Side-chain replacements in a minibinder against a Roadblock/LAMTOR2 domain

The target is a bacterial Roadblock/LAMTOR2 domain-containing protein.

Target sequence: MNLNAVLKEMVDDIDDGLAGIIISRDGIAVQNYIKSERFSDTESFAVEYSMIVDCIKKSSDSLNIGSIDEVVISASNFTTLIRLINQDYFILLVIGSDALAGRAKFILKNTADRIAKEF

Starting binder sequence: MKLTFEITSENMDLRITIRRKDDRLEVEVEVDDPDGDYETVRLFIKDGGSVERPPKGFKKVFDFVAALIERVIKIYIFS

A model of the two together, with the target as the first chain:
Amino acid sequence: MNLNAVLKEMVDDIDDGLAGIIISRDGIAVQNYIKSERFSDTESFAVEYSMIVDCIKKSSDSLNIGSIDEVVISASNFTTLIRLINQDYFILLVIGSDALAGRAKFILKNTADRIAKEF
Amino acid sequence: MKLTFEITSENMDLRITIRRKDDRLEVEVEVDDPDGDYETVRLFIKDGGSVERPPKGFKKVFDFVAALIERVIKIYIFS
């Protein structure tokens, strides 16, 4: 499986899709497809978003809320979707603030399921 | 300014909304717990990042939200 091509398909299938990055829990970008140069600093994004995912997992353990499936962060400048692939990796999807989040969630889930079969 | 954080998990869903309100942040937490109960909790974060005392009965939820906000603020809200 070509992970870059899979990410490209995902981002391009979303109206106002901006970037897709596969990130390890350790904060390393494994593969990416960057459509908008605003998000070209993939190393910084990998570090910052892995810290957020780690924070959520640690806090969710204390609340006993169970495994985390998805996190959506909506801001005025862009929306970020996070989908866990397994305990070690997640996908970060960046879309424009006016993009349809419901469609993005659907495409992200299907992409994560495809990638999980290869790990 | 508004930032929304939605978490989908096995046992519950959380929605955290952060708004700038005068000289502090207003944080609203909506929790859909396993028993089908729906709760809304309001928190205020002063400038400088300190958080007012949590509402009675919601300490675990407050601790979770506080830890999350500290990370999210660095990326989204106050640069």

Every structure and every judgment of binding here comes from computation, and none from measurement.

E6Q+F64Y+R71Y renders the binder less potent in predicted binding, so the starting design remains the running best. On the binder's helix, F64 lies against target I56, S59 and L63, whereas Y64 only grazes S59, perhaps because its hydroxyl suits that largely nonpolar patch poorly. Further along the helix, Y71 keeps the arginine's contact with target M51 but loses I52 and C55. On the first strand, Q6 retains backbone pairing with target V72 and gives up a salt bridge to K105.

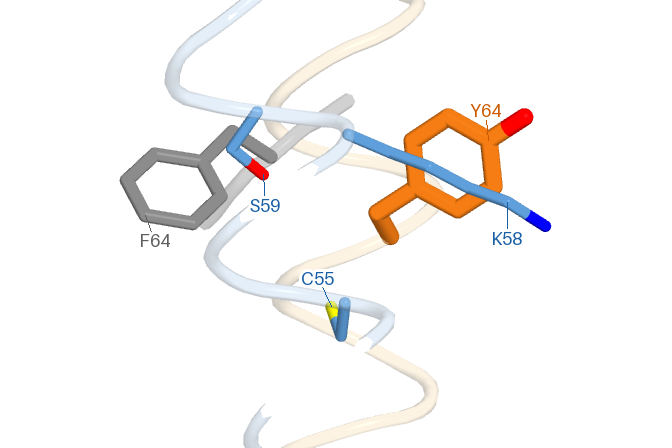
F64Y near target C55, K58 and S59, with the old binder overlaid on the new pose, the old side chain gray, the new one orange and target residues blue. The close-ups each come from a single predicted structure, whose polar contacts are dashed; the description keeps to bonds found in a majority of the models.

The computed binding call for M1H+D35S+F64L is a gain, and this variant becomes the running best. L64 still covers target I56 and S59, while binder K60, I75 and I77 pick up target S62, F78 and N77, respectively. Of the loop replacements, H1 brushes target S76 and position 35 stays off the interface. The smaller leucine may let the helix settle better, though its effect is not isolated.

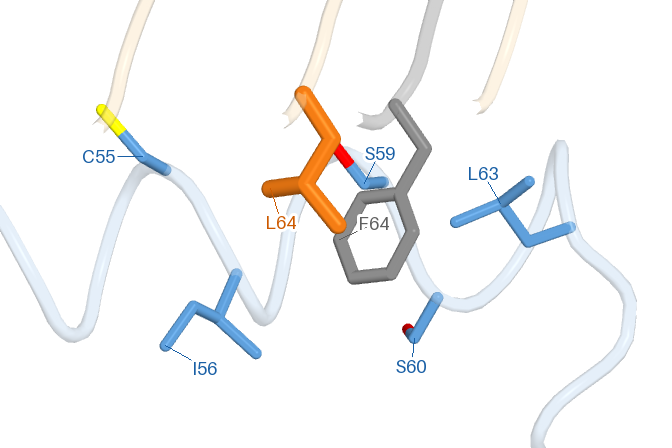
F64L among target C55, I56, S59 and L63.

Carrying T8V+I75A+Y76F, the binder is expected to attach less firmly. Y76, in the loop after the helix, hydrogen-bonds to target Y49 and T80; phenylalanine loses both bonds, along with packing against I73 and A75. Trimming helix residue I75 to alanine leaves only its contact with target E48, without Y49 and F78. On the first strand, V8 keeps its backbone bonds and adds packing against target E70, apparently too little to compensate.

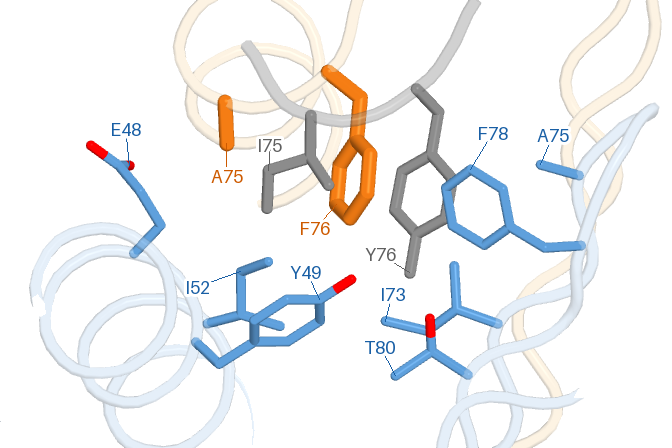
Y76F and I75A beside target E48, Y49, F78 and T80.

T4M+T8K+L14N makes the binder far less potent in the prediction. In the running best, T4 and T8 pair through their backbones with target S74 and with D69 and E70, while L14 on the second strand lightly touches target L63 and I65. The variant cannot be placed reliably, so its contacts offer no explanation. One possibility is that a polar asparagine at 14 unsettles the binder's own core.

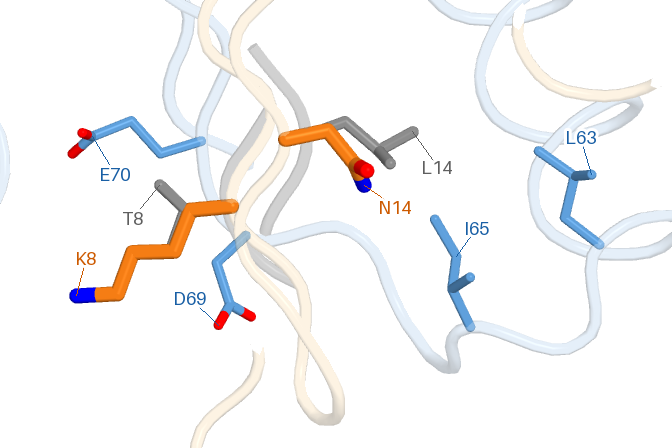
T8K and L14N with target L63, I65, D69 and E70.

For F5L+E6Y+Y76E, the predicted call is a loss. On the first strand, L5 meets target I73 as the phenylalanine does, and Y6 trades the K105 salt bridge for packing against target V72. E76 holds none of the tyrosine's contacts. That is the likeliest cost, since a carboxylate is a poor match for the site lined by target Y49, I73, A75 and F78.

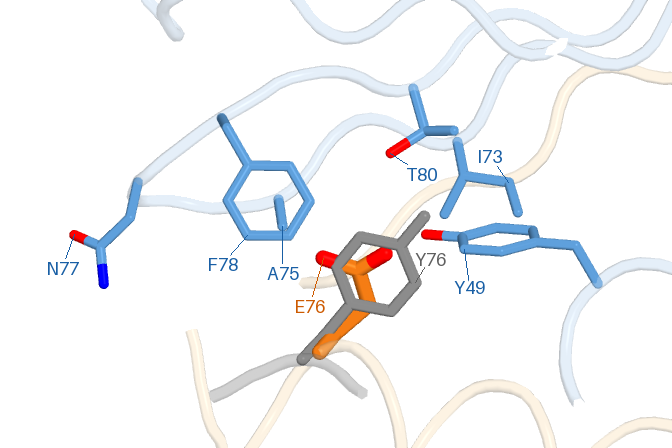
Y76E near target Y49, I73, F78 and T80.

With T4V+E6K+Y76W, the modelled binder attaches less firmly. V4 and K6 preserve the strand's backbone bonds, although lysine cannot keep the salt bridge to target K105. W76 finds no lasting contact with the target. An aromatic ring alone therefore seems insufficient here: tryptophan is bulkier than tyrosine and cannot put a hydrogen-bonding group in the same place.

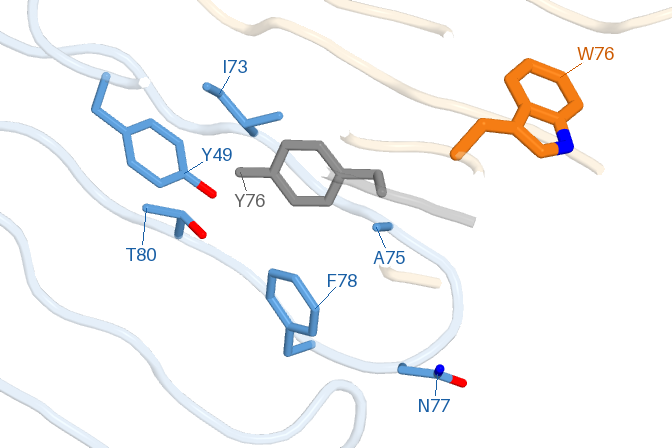
Y76W near target Y49, A75, F78 and T80.

F5L+D33T+V61I renders the binder more potent in predicted binding and is carried forward. On the helix, V61 only skims target L63, while the longer isoleucine rests against it, a plausible source of the gain. L5 keeps target I73, and position 33 on the third strand stays out of contact. Since F5L is tolerated here, its earlier companions E6Y and Y76E look more suspect.

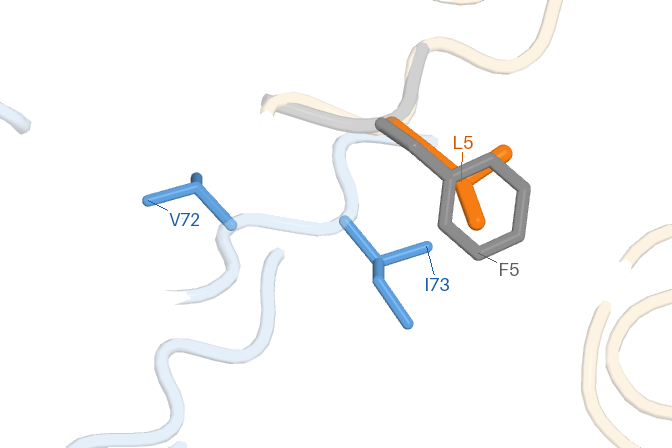
F5L beside target V72 and I73.

The modelled call for L3V+T4I+L25Y is a gain, giving a new running best. On the first strand, V3 loosens the leucine's contact with target I73, and I4 keeps the backbone bond to S74. Position 25, on the third strand, remains clear of the target. Binder I75 and I77 gain backbone hydrogen bonds to target N77, while the E6 salt bridge disappears. The contacts do not single out a cause, though valine and isoleucine both suit a strand.

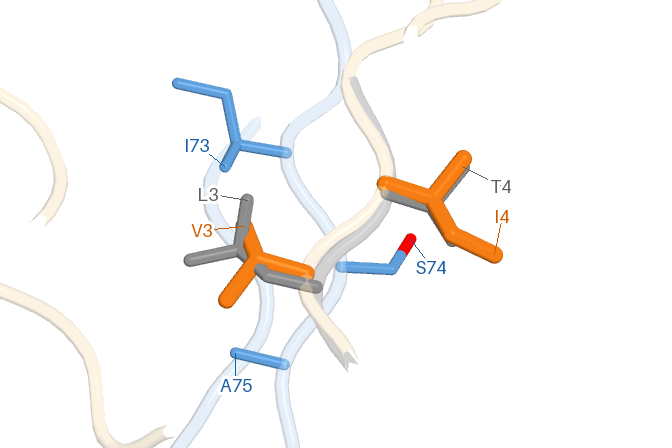
T4I and L3V along target I73, S74 and A75.

Carrying H1D+S9A+R71F, the binder is predicted to hold less firmly. D1 drops a faint contact with target S76, and A9, at the end of the first strand, loses the serine's hydrogen bond to the backbone of target I65. F71 leaves target M51 and spreads over E48, Y49, I52 and I73, but binder I7 and L68 lose target V71 and I56. The ring may win its contacts at the expense of the fit elsewhere.

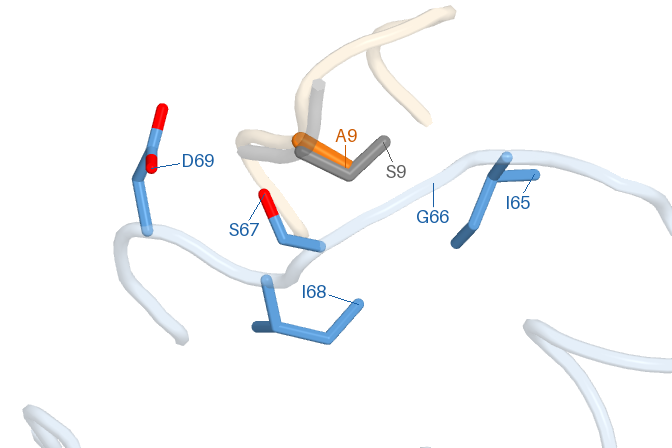
S9A beside target I65, G66, S67 and I68.

I4T+A67Y+R71I leaves the binder less potent by computation. Locally little changes: T4 still pairs with target S74, Y67 on the helix meets C55 as alanine does, and I71 keeps M51 and I52. Farther away, binder L68 and K74 gain contacts, but I75 and I77 lose backbone hydrogen bonds to target N77 and S76, and Y76 no longer packs against Y49. Disturbance at the end of the helix may outweigh the additions.

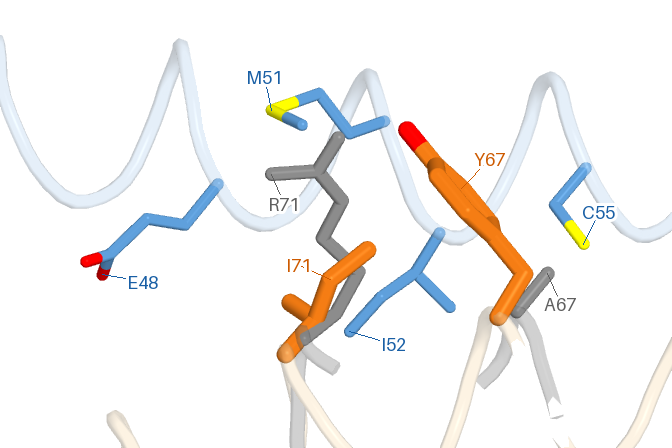
R71I and A67Y facing target E48, M51, I52 and C55.

The computed call for I4L+E6R+L14I is a loss. Backbone pairing at 4 and 6 survives, and I14 touches target I65 as lightly as leucine does. R6, however, brings a positive charge close to target K105. Repulsion is a reasonable suspect, although binder I75 also loses its hold on target N77 and F78.

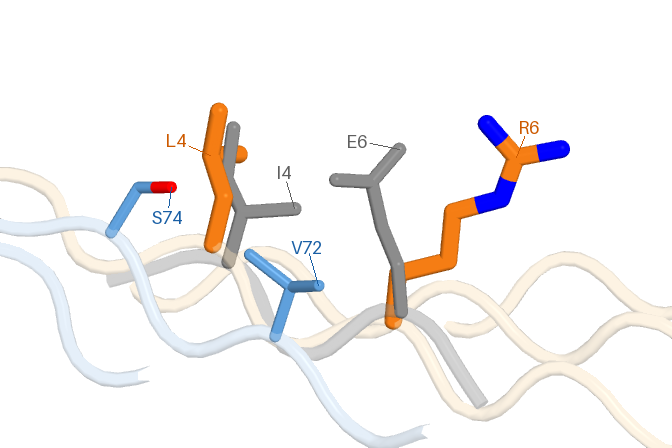
E6R and I4L opposite target V72 and S74.

With I7L+R24Y+V72L, the binder is expected to attach more firmly, and this becomes the running best. On the helix, L72 reaches target I73, where valine makes no steady contact. On the first strand, L7 keeps target I56 and I68 and exchanges V71 for I65, while binder L5 takes over V71. Binder R71 also gains a salt bridge to target E48, and position 24 on the third strand stays uninvolved. Fuller hydrophobic packing probably helps, but neither leucine can be credited alone.

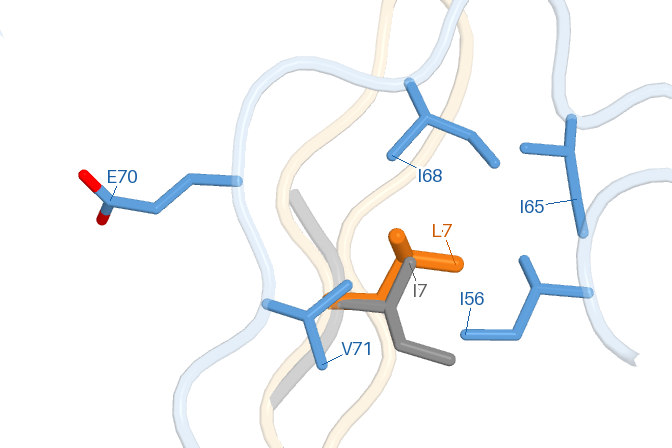
I7L among target I56, I65, I68 and V71.

K2P+S9A+I73G renders the binder neither more nor less potent in the prediction, and the running best stands. Position 2, in the opening loop, only brushes the target either way, and binder position 73 on the helix stays out of contact. A9 again loses the hydrogen bond to target I65, and the R71 salt bridge goes too. Both appear dispensable here, which suggests S9A was not the main problem when it came with H1D and R71F.

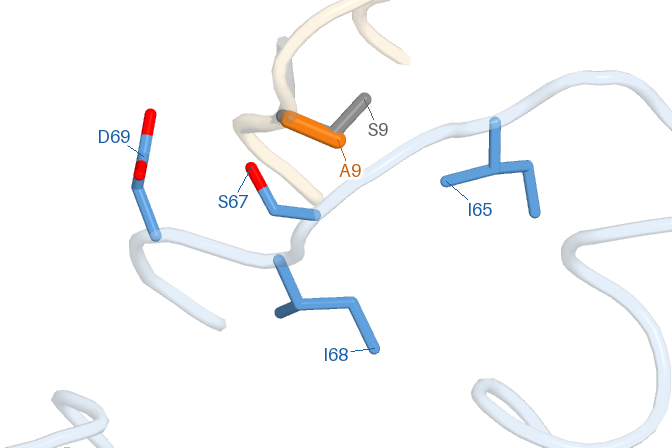
S9A near target I65, S67, I68 and D69.

The predicted call for R15K+I45V+F62V is no change, so these replacements are not kept. They sit on the second strand, the fourth strand and the helix, and none makes a steady target contact before or after, consistent with the flat result.

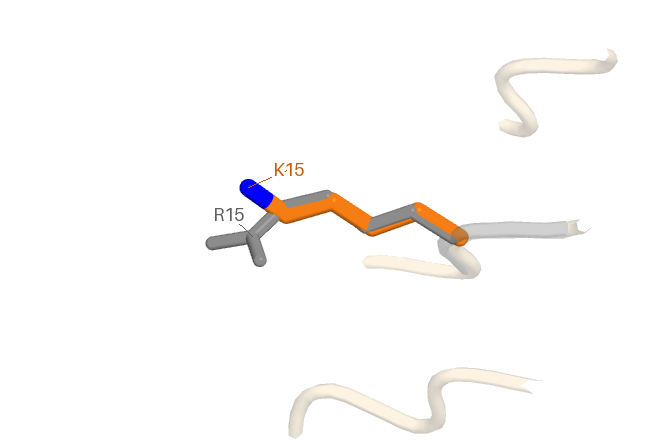
R15K, with no target residue near enough to be drawn.

Carrying K60Y+L64M+L72M, the modelled binder attaches about as firmly, leaving the running best in place. All three lie on the helix. Y60 meets target S62 and L63 as lysine does, M64 keeps I56, S59 and L63 but not C55, and M72 only grazes I52 and I73. Flexible, nonpolar methionine seems an adequate stand-in for leucine in this combination.

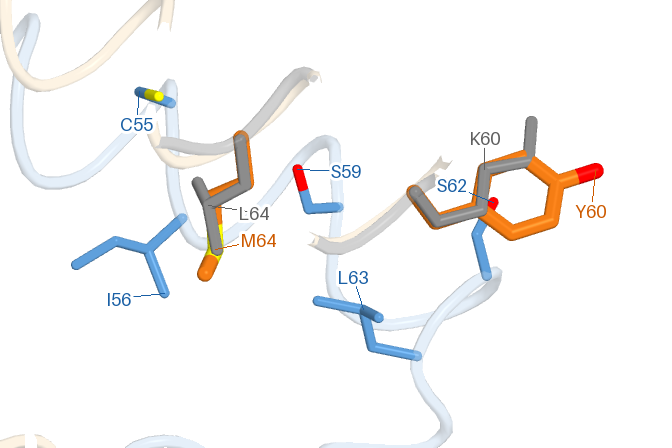
L64M and K60Y beside target I56, S59, S62 and L63.

L7I+L64I+Y76Q renders the binder less potent in predicted binding. I7 returns from target I65 to V71, and I64, branched closer to the backbone, loses C55 and I56. Q76 keeps none of the tyrosine's packing or hydrogen bonds. The blame cannot be divided, but the result matches every other variant that replaces Y76.

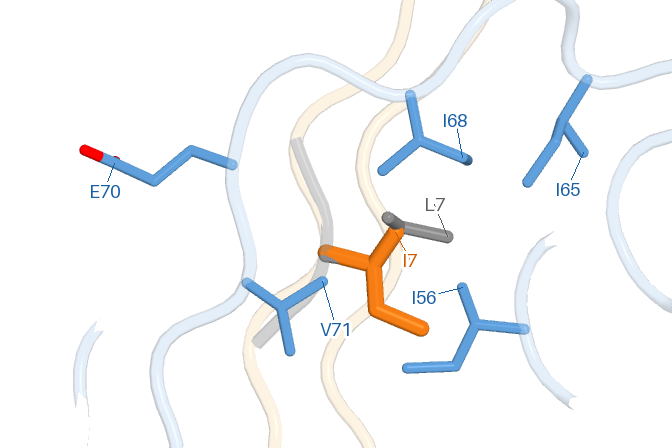
L7I among target I56, I65, I68 and V71.

The best design overall is the one reached with I7L+R24Y+V72L. It carries M1H+L3V+T4I+F5L+I7L+R24Y+L25Y+D33T+D35S+V61I+F64L+V72L, has a confidently modelled interface, and is predicted to bind far better than the start.

Final binder sequence: HKVILELTSENMDLRITIRRKDDYYEVEVEVDTPSGDYETVRLFIKDGGSVERPPKGFKKIFDLVAALIERLIKIYIFS

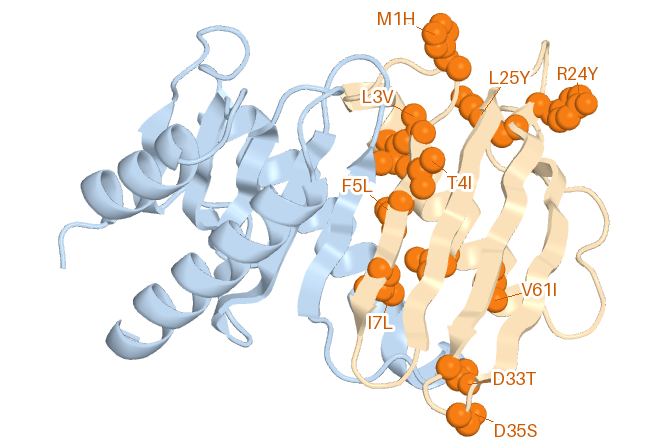
The whole final complex, with the target pale blue, the binder pale orange and side chains that differ from the start as orange spheres.

The predictions favor a binder that pairs a strand with the target's sheet and lays a helix over the adjoining hydrophobic surface. Binder positions 4, 6 and 8 bond through their backbones to target S74, V72, E70 and D69, and E10 and N11 continue along the target's loop. Nonpolar side chains of moderate size do much of the packing: leucine at 5, 7, 64 and 72, and isoleucine at 61 and 75. Tyrosine at 76 is the clearest preference, offering a ring for packing and a hydroxyl for target Y49 and T80. Arginine is favored at 71, where it can lie along target M51 and I52 and reach E48.

The predictions argue against replacing Y76 or R71, shrinking I75, putting tyrosine or isoleucine at 64, or placing a positive charge at 6 near target K105, and most strongly against T4M+T8K+L14N. Because the replacements always come in groups, each single-position preference remains an inference.